The target was a DUF1273 domain-containing protein from a Clostridiales bacterium. Its site was mostly helical, a hydrophobic patch bordered by arginines and a few acidic residues, and the binder was a nanobody (VHH).

Target sequence: MNLCNITPPEQTCCFTGHRRIQPSQVEELNKRLSSIIDTLYKEGVRHFRCGGALGFDSLAALAVIRSKREHSDIRLILILPCIDQTHGWSRADERIYERIRESADEVVYTATEYSRQNMLLRDRALVDGCGICVAYMNSASGGTGYTVRYAVRSGLRVLNLGKSAIPIFTTA

Starting nanobody: EVKLVESGGGLVQPGGSLRLSCAASGSGSFLFEMGWYRQTPGKQRDLVADIILFDLIHYGDSVKGRFTISRDNTKNTVYLQMNSLKPEDTAVYYCYGYRLLSGEYWGQGTQVTVSS

Predicted starting complex, target first:
């Protein structure tokens, strides 16, 4: 059954972020992801949604997998745009994607094939039904910017780990 | 530029143990994935074990249960503990590293010989 439809939004967090991450930033971002997931868990968040893209999505999914080992009630849900998302990826990147997918509690494909429209459908499916969005956004343009703006307009609490600020952080 | 340096290879009797280590130098960042491959004469390199960050570990079927991969949290160093060694484990063992979306790195290899 589709557990996402019955879970309160305040217990569900999605992740969105850039595909390219400076190698020098990977270690710090990995640590920050673990810290923010721990904080959200203490606030009652149990369901974490990740896309299957390279870059931030990979780091976020791995951080959730790490937290699942300490908290058995954490669920990792992958919201993927299509079955053949890894077309054209290196063998190493495809291997990493497959290992992450095998570790997820649920995998949802929002379409059967790639298209611009299907990527937008995935972005909405990632956000809809969530109360929190953790982003890695250094620029307001592009797919990450679109997804964050959609999350803001949908009333989600947005926590940005990147350089760009979105006025709706709930730290106040 | 990243360089991978292996150590710990050698000669050991069947049933014995060895511990390999591989240190990454010249990098300002963590490698996203580190691991070990091995190659016997006349064969292709085979995956022995890898670890993605500190989280996902995978072993080749022939070493599962006997070998353990681990990674130092504060250093770009990966270890391979090899127990219950068999003559079939004789090979050159190569350290492997991968920077996400960037590139693969290989060590020069270290010989492991399991013989009576």
């Amino acid at each position: 059954m589709n557990l996402c439809n019955i879970t309160p939004p305040e217990q569900t967090c999605c992740f969105t972020g850039h595909r390219r991450i400076q190698p020098s930033q990977v270690e710090e971002l990995n640590k920050r992801l673990s810290s923010i997931i721990d904080t959200l868990y203490k606030e009652g968040v149990r369901h974490f949604r990740c896309g299957g893209a390279l870059g931030f999505d990979s780091l976020a999914a791995l951080a959730v997998i790490r937290s699942k080992r300490e908290h058995s009630d954490i669920r990792l849900i992958l919201i993927l745009p299509c079955i053949d998302q890894t077309h054209g990826w290196s063998r190493a990147d495809e291997r990493i994607y497959e290992r992450i997918r095998e570790s997820a509690d649920e995998v949802v494909y929002t379409a059967t094939e790639y298209s611009r429209q299907n990527m937008l459908l995935r972005d909405r499916a990632l956000v809809d039904g969530c109360g929190i969005c953790v982003a890695y956004m250094n620029s307001a343009s592009g797919g990450t910017g679109y997804t964050v703006r959609y999350a803001v307009r949908s009333g989600l609490r947005v926590l940005n780990l990147g350089k760009s600020a979105i006025p709706i952080f709930t730290t106040a | 530029e990243v360089k991978l340096v292996e150590s710990g290879g050698g000669l050991v009797q069947p049933g014995g143990s060895l511990r390999l280590s591989c240190a990454a130098s010249g990098s300002g960042s963590f490698l996203f994935e580190m691991g070990w491959y091995r190659q016997t004469p006349g064969k292709q390199r085979d995956l022995v074990a890898d670890i993605i960050l500190f989280d996902l570990i995978h072993y080749g079927d022939s070493v599962k249960g006997r070998f353990t991969i681990s990674r130092d949290n504060t250093k770009n160093t990966v270890y391979l503990q090899m127990n219950s060694l068999k003559p079939e484990d004789t090979a050159v063992y190569y350290c492997y590293g991968y920077r996400l979306l960037s590139g693969e790195y290989w060590g020069q290899g270290t010989q492991v010989t399991v013989s009576s």

Numbering runs sequentially along each chain and follows no antibody scheme. All structures and effects on binding came from computational prediction, and none was measured.

In the starting model, binder residues F32, I52, L53 and L56 gathered around the target's L62, with F32 and I52 also reaching I96. The binder's E33, D50 and D55 paired with the surrounding arginines, and CDR3 lay against the target's L54, A92, D93 and I96. Each design was made from the baseline, the best sequence up to that point.

## Design 1

The mutations were L to D at position 53 in CDR2 and L to Y at position 101 in CDR3, where the leucines had touched target L62 and L54, respectively. Predicted binding was about the same, and neither was kept. D53 formed a salt bridge with target R66 while binder D55 lost its own, and Y101 added a hydrogen bond to the backbone of target G55. Gains and losses may have cancelled.

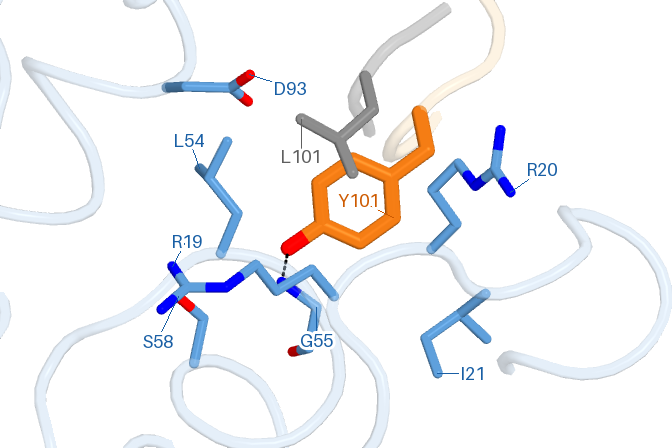
L to Y at position 101, with the old side chain in gray, the new in orange, and target residues including L54 and G55 in blue. These views use one predicted model apiece and draw its polar contacts as dashes; the text counts only contacts that most of the models share.

## Design 2

D to G at position 55 replaced a CDR2 aspartate that formed salt bridges with target R66 and R69. Predicted affinity fell sharply, and the baseline stood. No reliable binding mode emerged, probably because the charge pairing was gone, though glycine may also have loosened the loop.

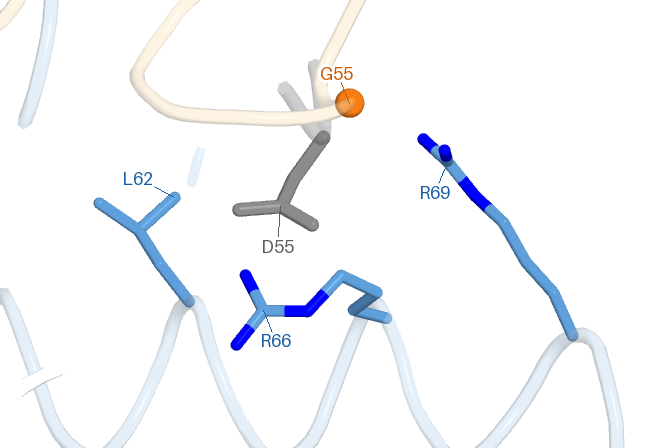
D to G at position 55, beside target L62, R66 and R69.

## Design 3

CDR2 received I to D at position 52, L to I at position 53 and L to F at position 56. All the original residues touched target L62, and I52 also met I96 and R99. The design was predicted to bind far worse and was dropped. Its placement was uncertain; burying a carboxylate against hydrophobic residues is a plausible cause, but was not tested alone.

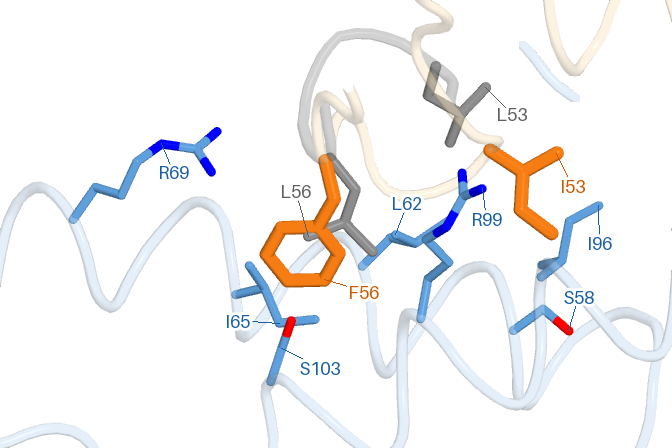
L to F at position 56 and L to I at position 53, overlaid on the baseline pose near target L62, I65 and R99.

## Design 4

L to I at position 56 was made alone, at a leucine that lay against target L62, I65, R99 and I100. Predicted binding was weaker, so the baseline stayed. I56 touched only L62 and R69, and binder I52 lost its packing against target I96 and R99. Isoleucine branches closer to the backbone, which may have fitted less well in this setting.

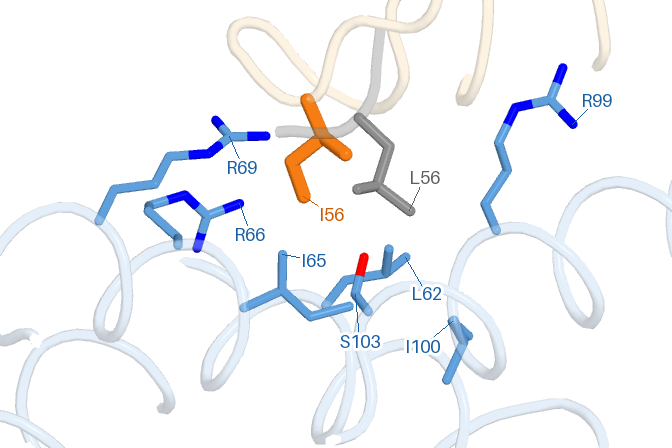
L to I at position 56, among target L62, I65, R69, R99 and I100.

## Design 5

This design combined D to E at position 55, L to Y at position 56 and Y to G at position 98. D55 had paired with target R66 and R69, L56 had sat by L62 and I65, and Y98 had covered A92, D93 and I96. Predicted affinity fell a long way, and the set was discarded. The model gave no dependable complex, perhaps because CDR2 and CDR3 contacts were disturbed together.

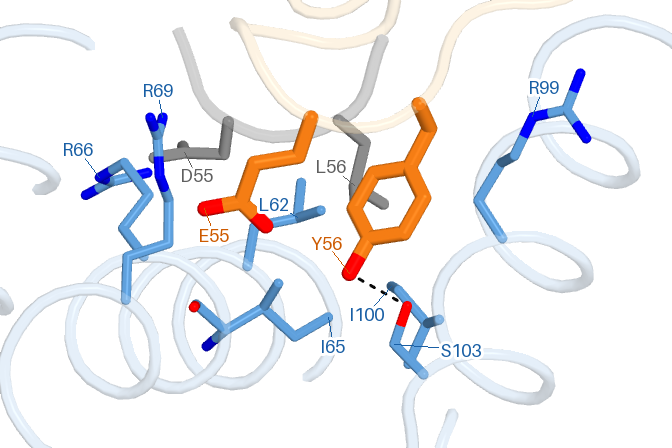
L to Y at position 56 and D to E at position 55, near target L62, R66 and R69.

## Design 6

The mutations were G to F at position 28, L to T at position 100 and L to V at position 101. G28 had no steady partner, L100 grazed target G55, D93 and I96, and L101 rested on target L54. Predicted binding was much weaker, and none was retained. With the complex poorly defined, the contacts offered no explanation.

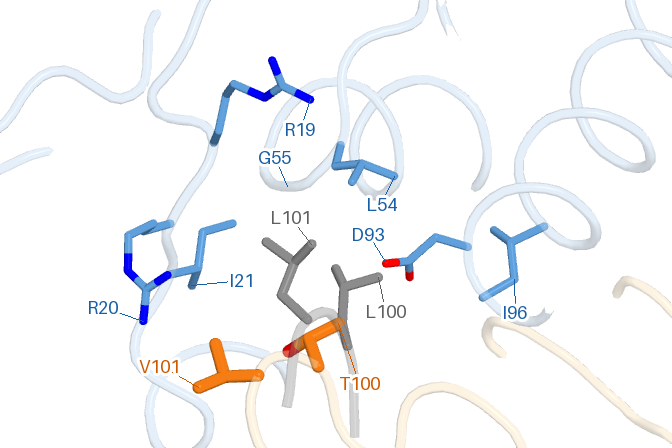
L to V at position 101 and L to T at position 100, overlaid on the baseline pose near target L54, G55 and I96.

## Design 7

L to I at position 56 returned, alongside Y to H at position 98 and S to L at position 102. L56 had touched target L62, I65, R99 and I100, Y98 had hydrogen-bonded to target D93, and S102 had no lasting contact. This combination was predicted to bind better and became the baseline.

H98 preserved the tyrosine's contacts, L102 reached target P23, and I56 kept only L62. Elsewhere, binder L53 and F54 gained packing against target L59 and E27, respectively. Since I56 alone had been unfavorable, the benefit probably involved one or both CDR3 mutations, perhaps through the new hydrophobic contact with proline.

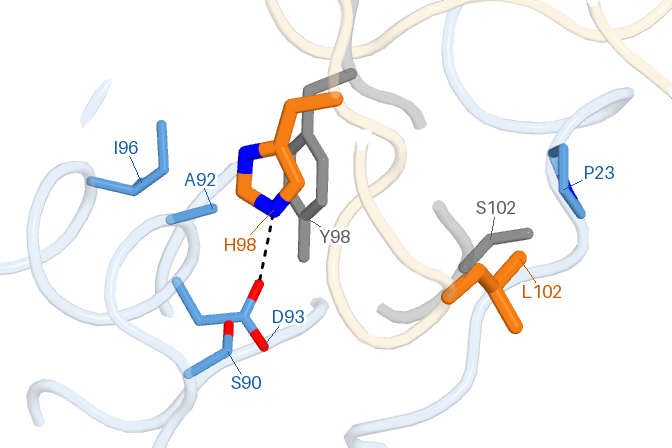
Y to H at position 98 and S to L at position 102, with target P23, A92, D93 and I96.

## Design 8

F to V at position 32 came with D to G at position 55 and L to G at position 101. F32 had covered target L59, L62 and I96, D55 had paired with R66 and R69, and L101 had touched R19 and L54. Predicted affinity fell steeply, leaving the baseline unchanged. V32 and G55 only skimmed the target, while G101 kept a backbone hydrogen bond to target D93. G55 had already been costly alone, and the lost aromatic packing may have added to that.

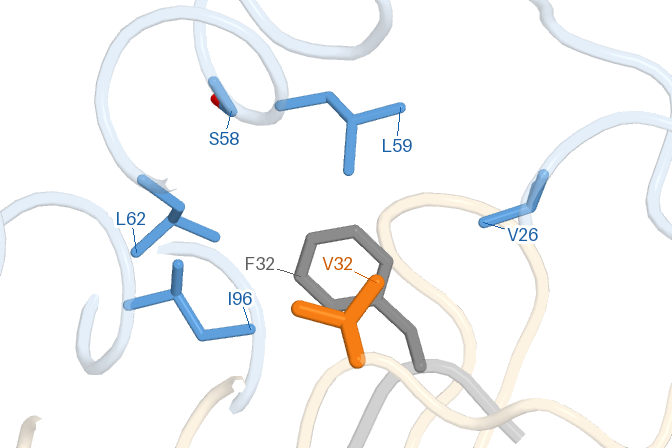
F to V at position 32, facing target L59, L62 and I96.

## Design 9

The mutations were F to Y at position 32, E to V at position 33 and Y to D at position 96. F32 had sat on the hydrophobic patch, while E33 and Y96 had held target R95 by a salt bridge and a hydrogen bond. The design was predicted to bind much worse and was set aside. It had no trustworthy pose; a hydroxyl on the patch or disrupted pairing with R95 could each have contributed.

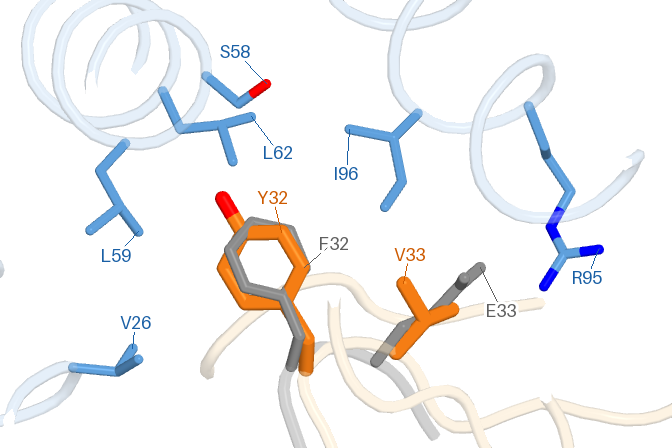
F to Y at position 32 and E to V at position 33, near target L59, L62 and R95.

## Design 10

F to M at position 30 was joined by I to V at position 52 and L to I at position 53. On the target, F30 had touched V26 and E27, I52 had met L62, I96 and R99, and L53 had met L59 and L62. Predicted binding was far weaker, and the baseline held. No convincing complex formed although every replacement was hydrophobic, suggesting that side-chain shape mattered too.

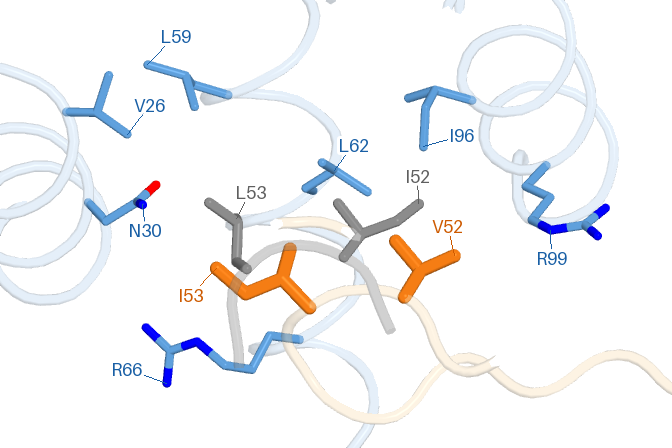
L to I at position 53 and I to V at position 52, near target L59, L62 and I96.

## Design 11

This design carried E to Y at position 33, L to V at position 53 and H to L at position 98. E33 had paired with target R95, L53 had lain on L59 and L62, and H98 had hydrogen-bonded to D93. A large fall in predicted affinity ruled it out. The pose was unresolved, but neither tyrosine at 33 nor leucine at 98 could reproduce the old polar interaction, a possible cause.

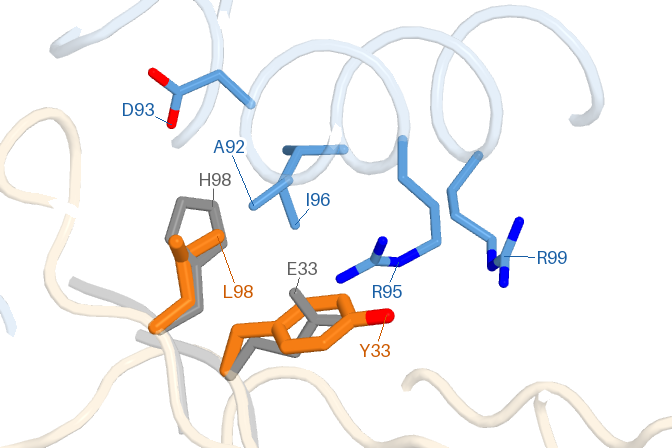
H to L at position 98 and E to Y at position 33, overlaid on the baseline pose near target D93, R95 and R99.

## Design 12

The mutations were S to E at position 29, F to I at position 30 and I to V at position 52. S29 had brushed target P23, F30 had leaned on V26 and E27, and I52 had occupied the central patch. Predicted binding was much weaker, and nothing was carried forward. The binder could not be placed reliably. V52 was shared with design 10, but both designs also removed F30, so the effects could not be separated.

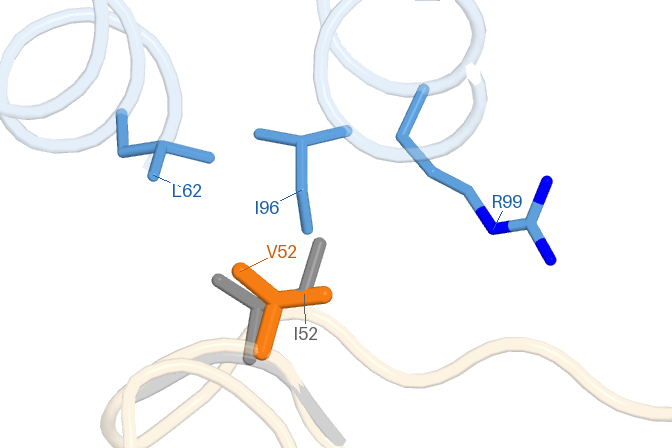
I to V at position 52, overlaid on the baseline pose with target L62, I96 and R99.

## Design 13

D to G at position 50 was paired with L to T at position 101. D50 had formed salt bridges with target R95 and R99, and L101 had touched R19 and L54. The pair was predicted to bind far worse and was dropped. No clear pose remained, and the missing charge beside the arginines seemed the likelier cause.

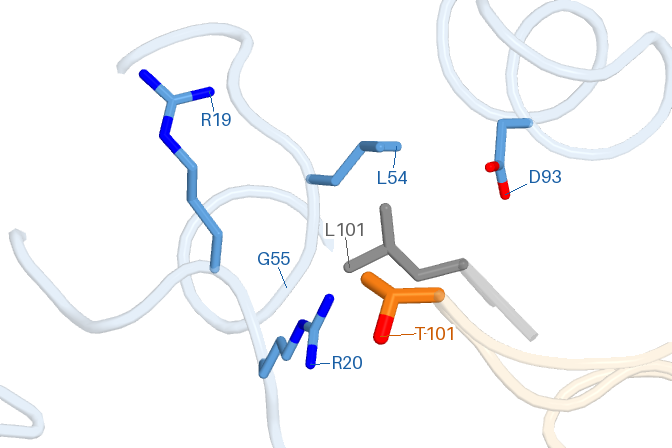
L to T at position 101, near target R19, L54 and D93.

## Design 14

F to V at position 30 and D to P at position 50 replaced a ring lying on target V26 and E27 and an acid paired with R95 and R99. Predicted affinity fell heavily, and the baseline remained. The modelled arrangement was unreliable. Proline could have distorted the strand as well as removing the charge, though the smaller residue at 30 may also have mattered.

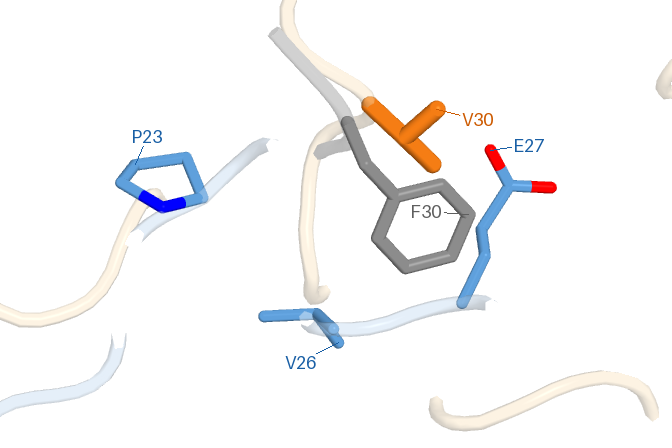
F to V at position 30, overlaid on the baseline pose with target P23, V26 and E27.

## Design 15

The binder received H to Y at position 58 and R to Q at position 99. H58 had rested against the target's R99, while the binder's own R99 had only grazed target P23. Predicted affinity rose, and both mutations entered the baseline. Y58 kept the same partner, and Q99 lightly touched target P23 and D93, so the contacts explained little. A larger ring against arginine, or less positive charge near an arginine-rich site, might have helped.

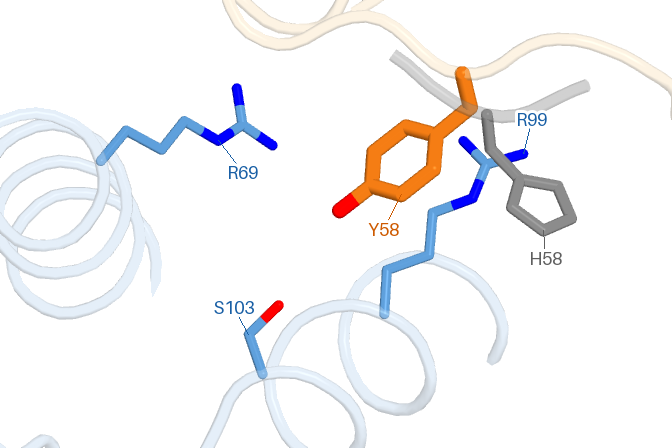
H to Y at position 58, with target R69, R99 and S103.

## Design 16

F to Y at position 30 added a hydroxyl to a ring that touched target V26 in this baseline. Predicted binding was essentially unchanged, and phenylalanine stayed. Y30 lay against target E27 instead, suggesting that this edge of the site accepted either ring.

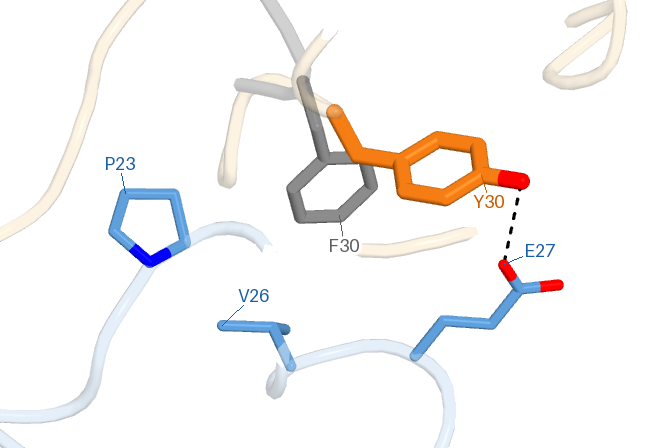
F to Y at position 30, beside target P23, V26 and E27.

## Design 17

L to G at position 101 was made alone. The leucine had touched target R19 and L54, with a backbone hydrogen bond to D93. Predicted binding was stronger, making this the baseline. G101 retained the hydrogen bond, binder F30 gained target E27, binder L53 moved from target L62 to N30, and binder H98 lost target I96. The leucine side chain was apparently dispensable, and glycine may have let the loop settle more comfortably.

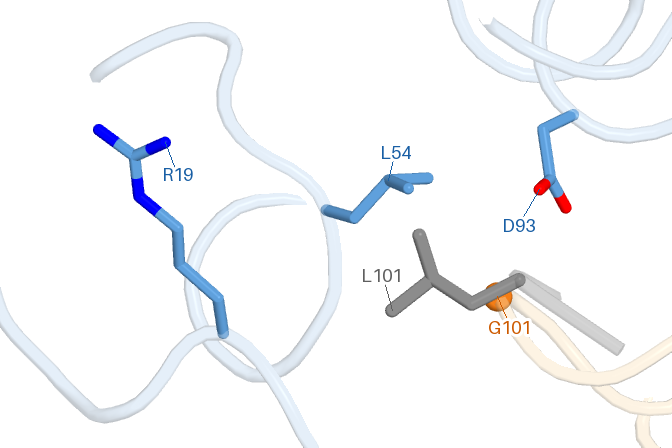
L to G at position 101, with target R19, L54 and D93.

## Design 18

The mutations were G to E at position 28 and G to Y at position 101. G28 had made faint contact with target P23, and G101 had its backbone bond to D93. The design was predicted to bind worse and was not kept. E28 hydrogen-bonded to target S24 and Y101 met R20 while keeping the D93 bond, but binder Y37 lost its hydrogen bond to target R95. That loss, or reduced loop flexibility, may have outweighed the added contacts.

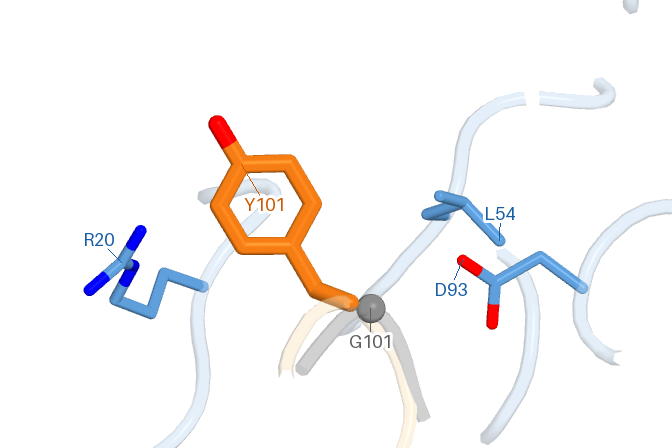
G to Y at position 101, near target R20, L54 and D93.

## The resulting binder

Design 17 was the best overall and was predicted to bind far better than the starting nanobody. It carried I56, H98 and L102 from design 7, Y58 and Q99 from design 15, and its own G101.

Final sequence: EVKLVESGGGLVQPGGSLRLSCAASGSGSFLFEMGWYRQTPGKQRDLVADIILFDIIYYGDSVKGRFTISRDNTKNTVYLQMNSLKPEDTAVYYCYGHQLGLGEYWGQGTQVTVSS

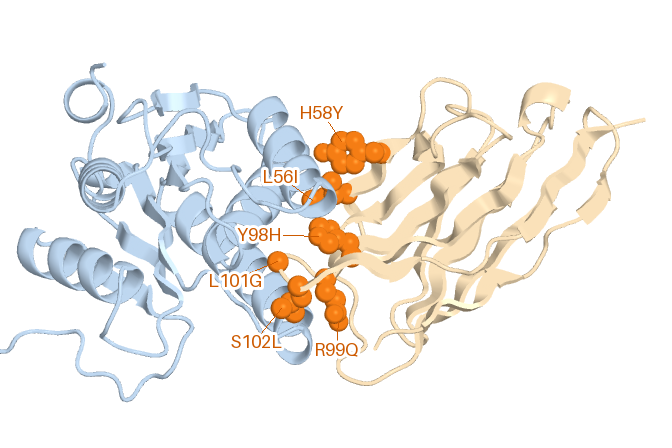
The final complex, with the target in pale blue, the binder in pale orange and side chains that differ from the start as orange spheres.

The predictions favored a hydrophobic center with acidic residues around it. Binder F32, I52 and I56 covered target L62, with F32 and I52 also on I96. Binder D55 paired with target R66 and R69, and had the clearest support from a single mutation. In the final model, binder E33 and D50 paired with target R99, Y58 lay against that arginine, and Y37 and Y96 hydrogen-bonded to target R95.

At the edges, the predictions favored an aromatic residue at binder position 30 near target V26 and E27, a ring at 98 able to hydrogen-bond to D93, and glycine at 101. Leucines at 100 and 102 supplied packing against target L54 and P23, respectively. The models argued against removing the acids, shrinking the central hydrophobic side chains or making them polar, though most of that evidence came from combined mutations. Extra contacts at the rim did not by themselves ensure stronger predicted binding.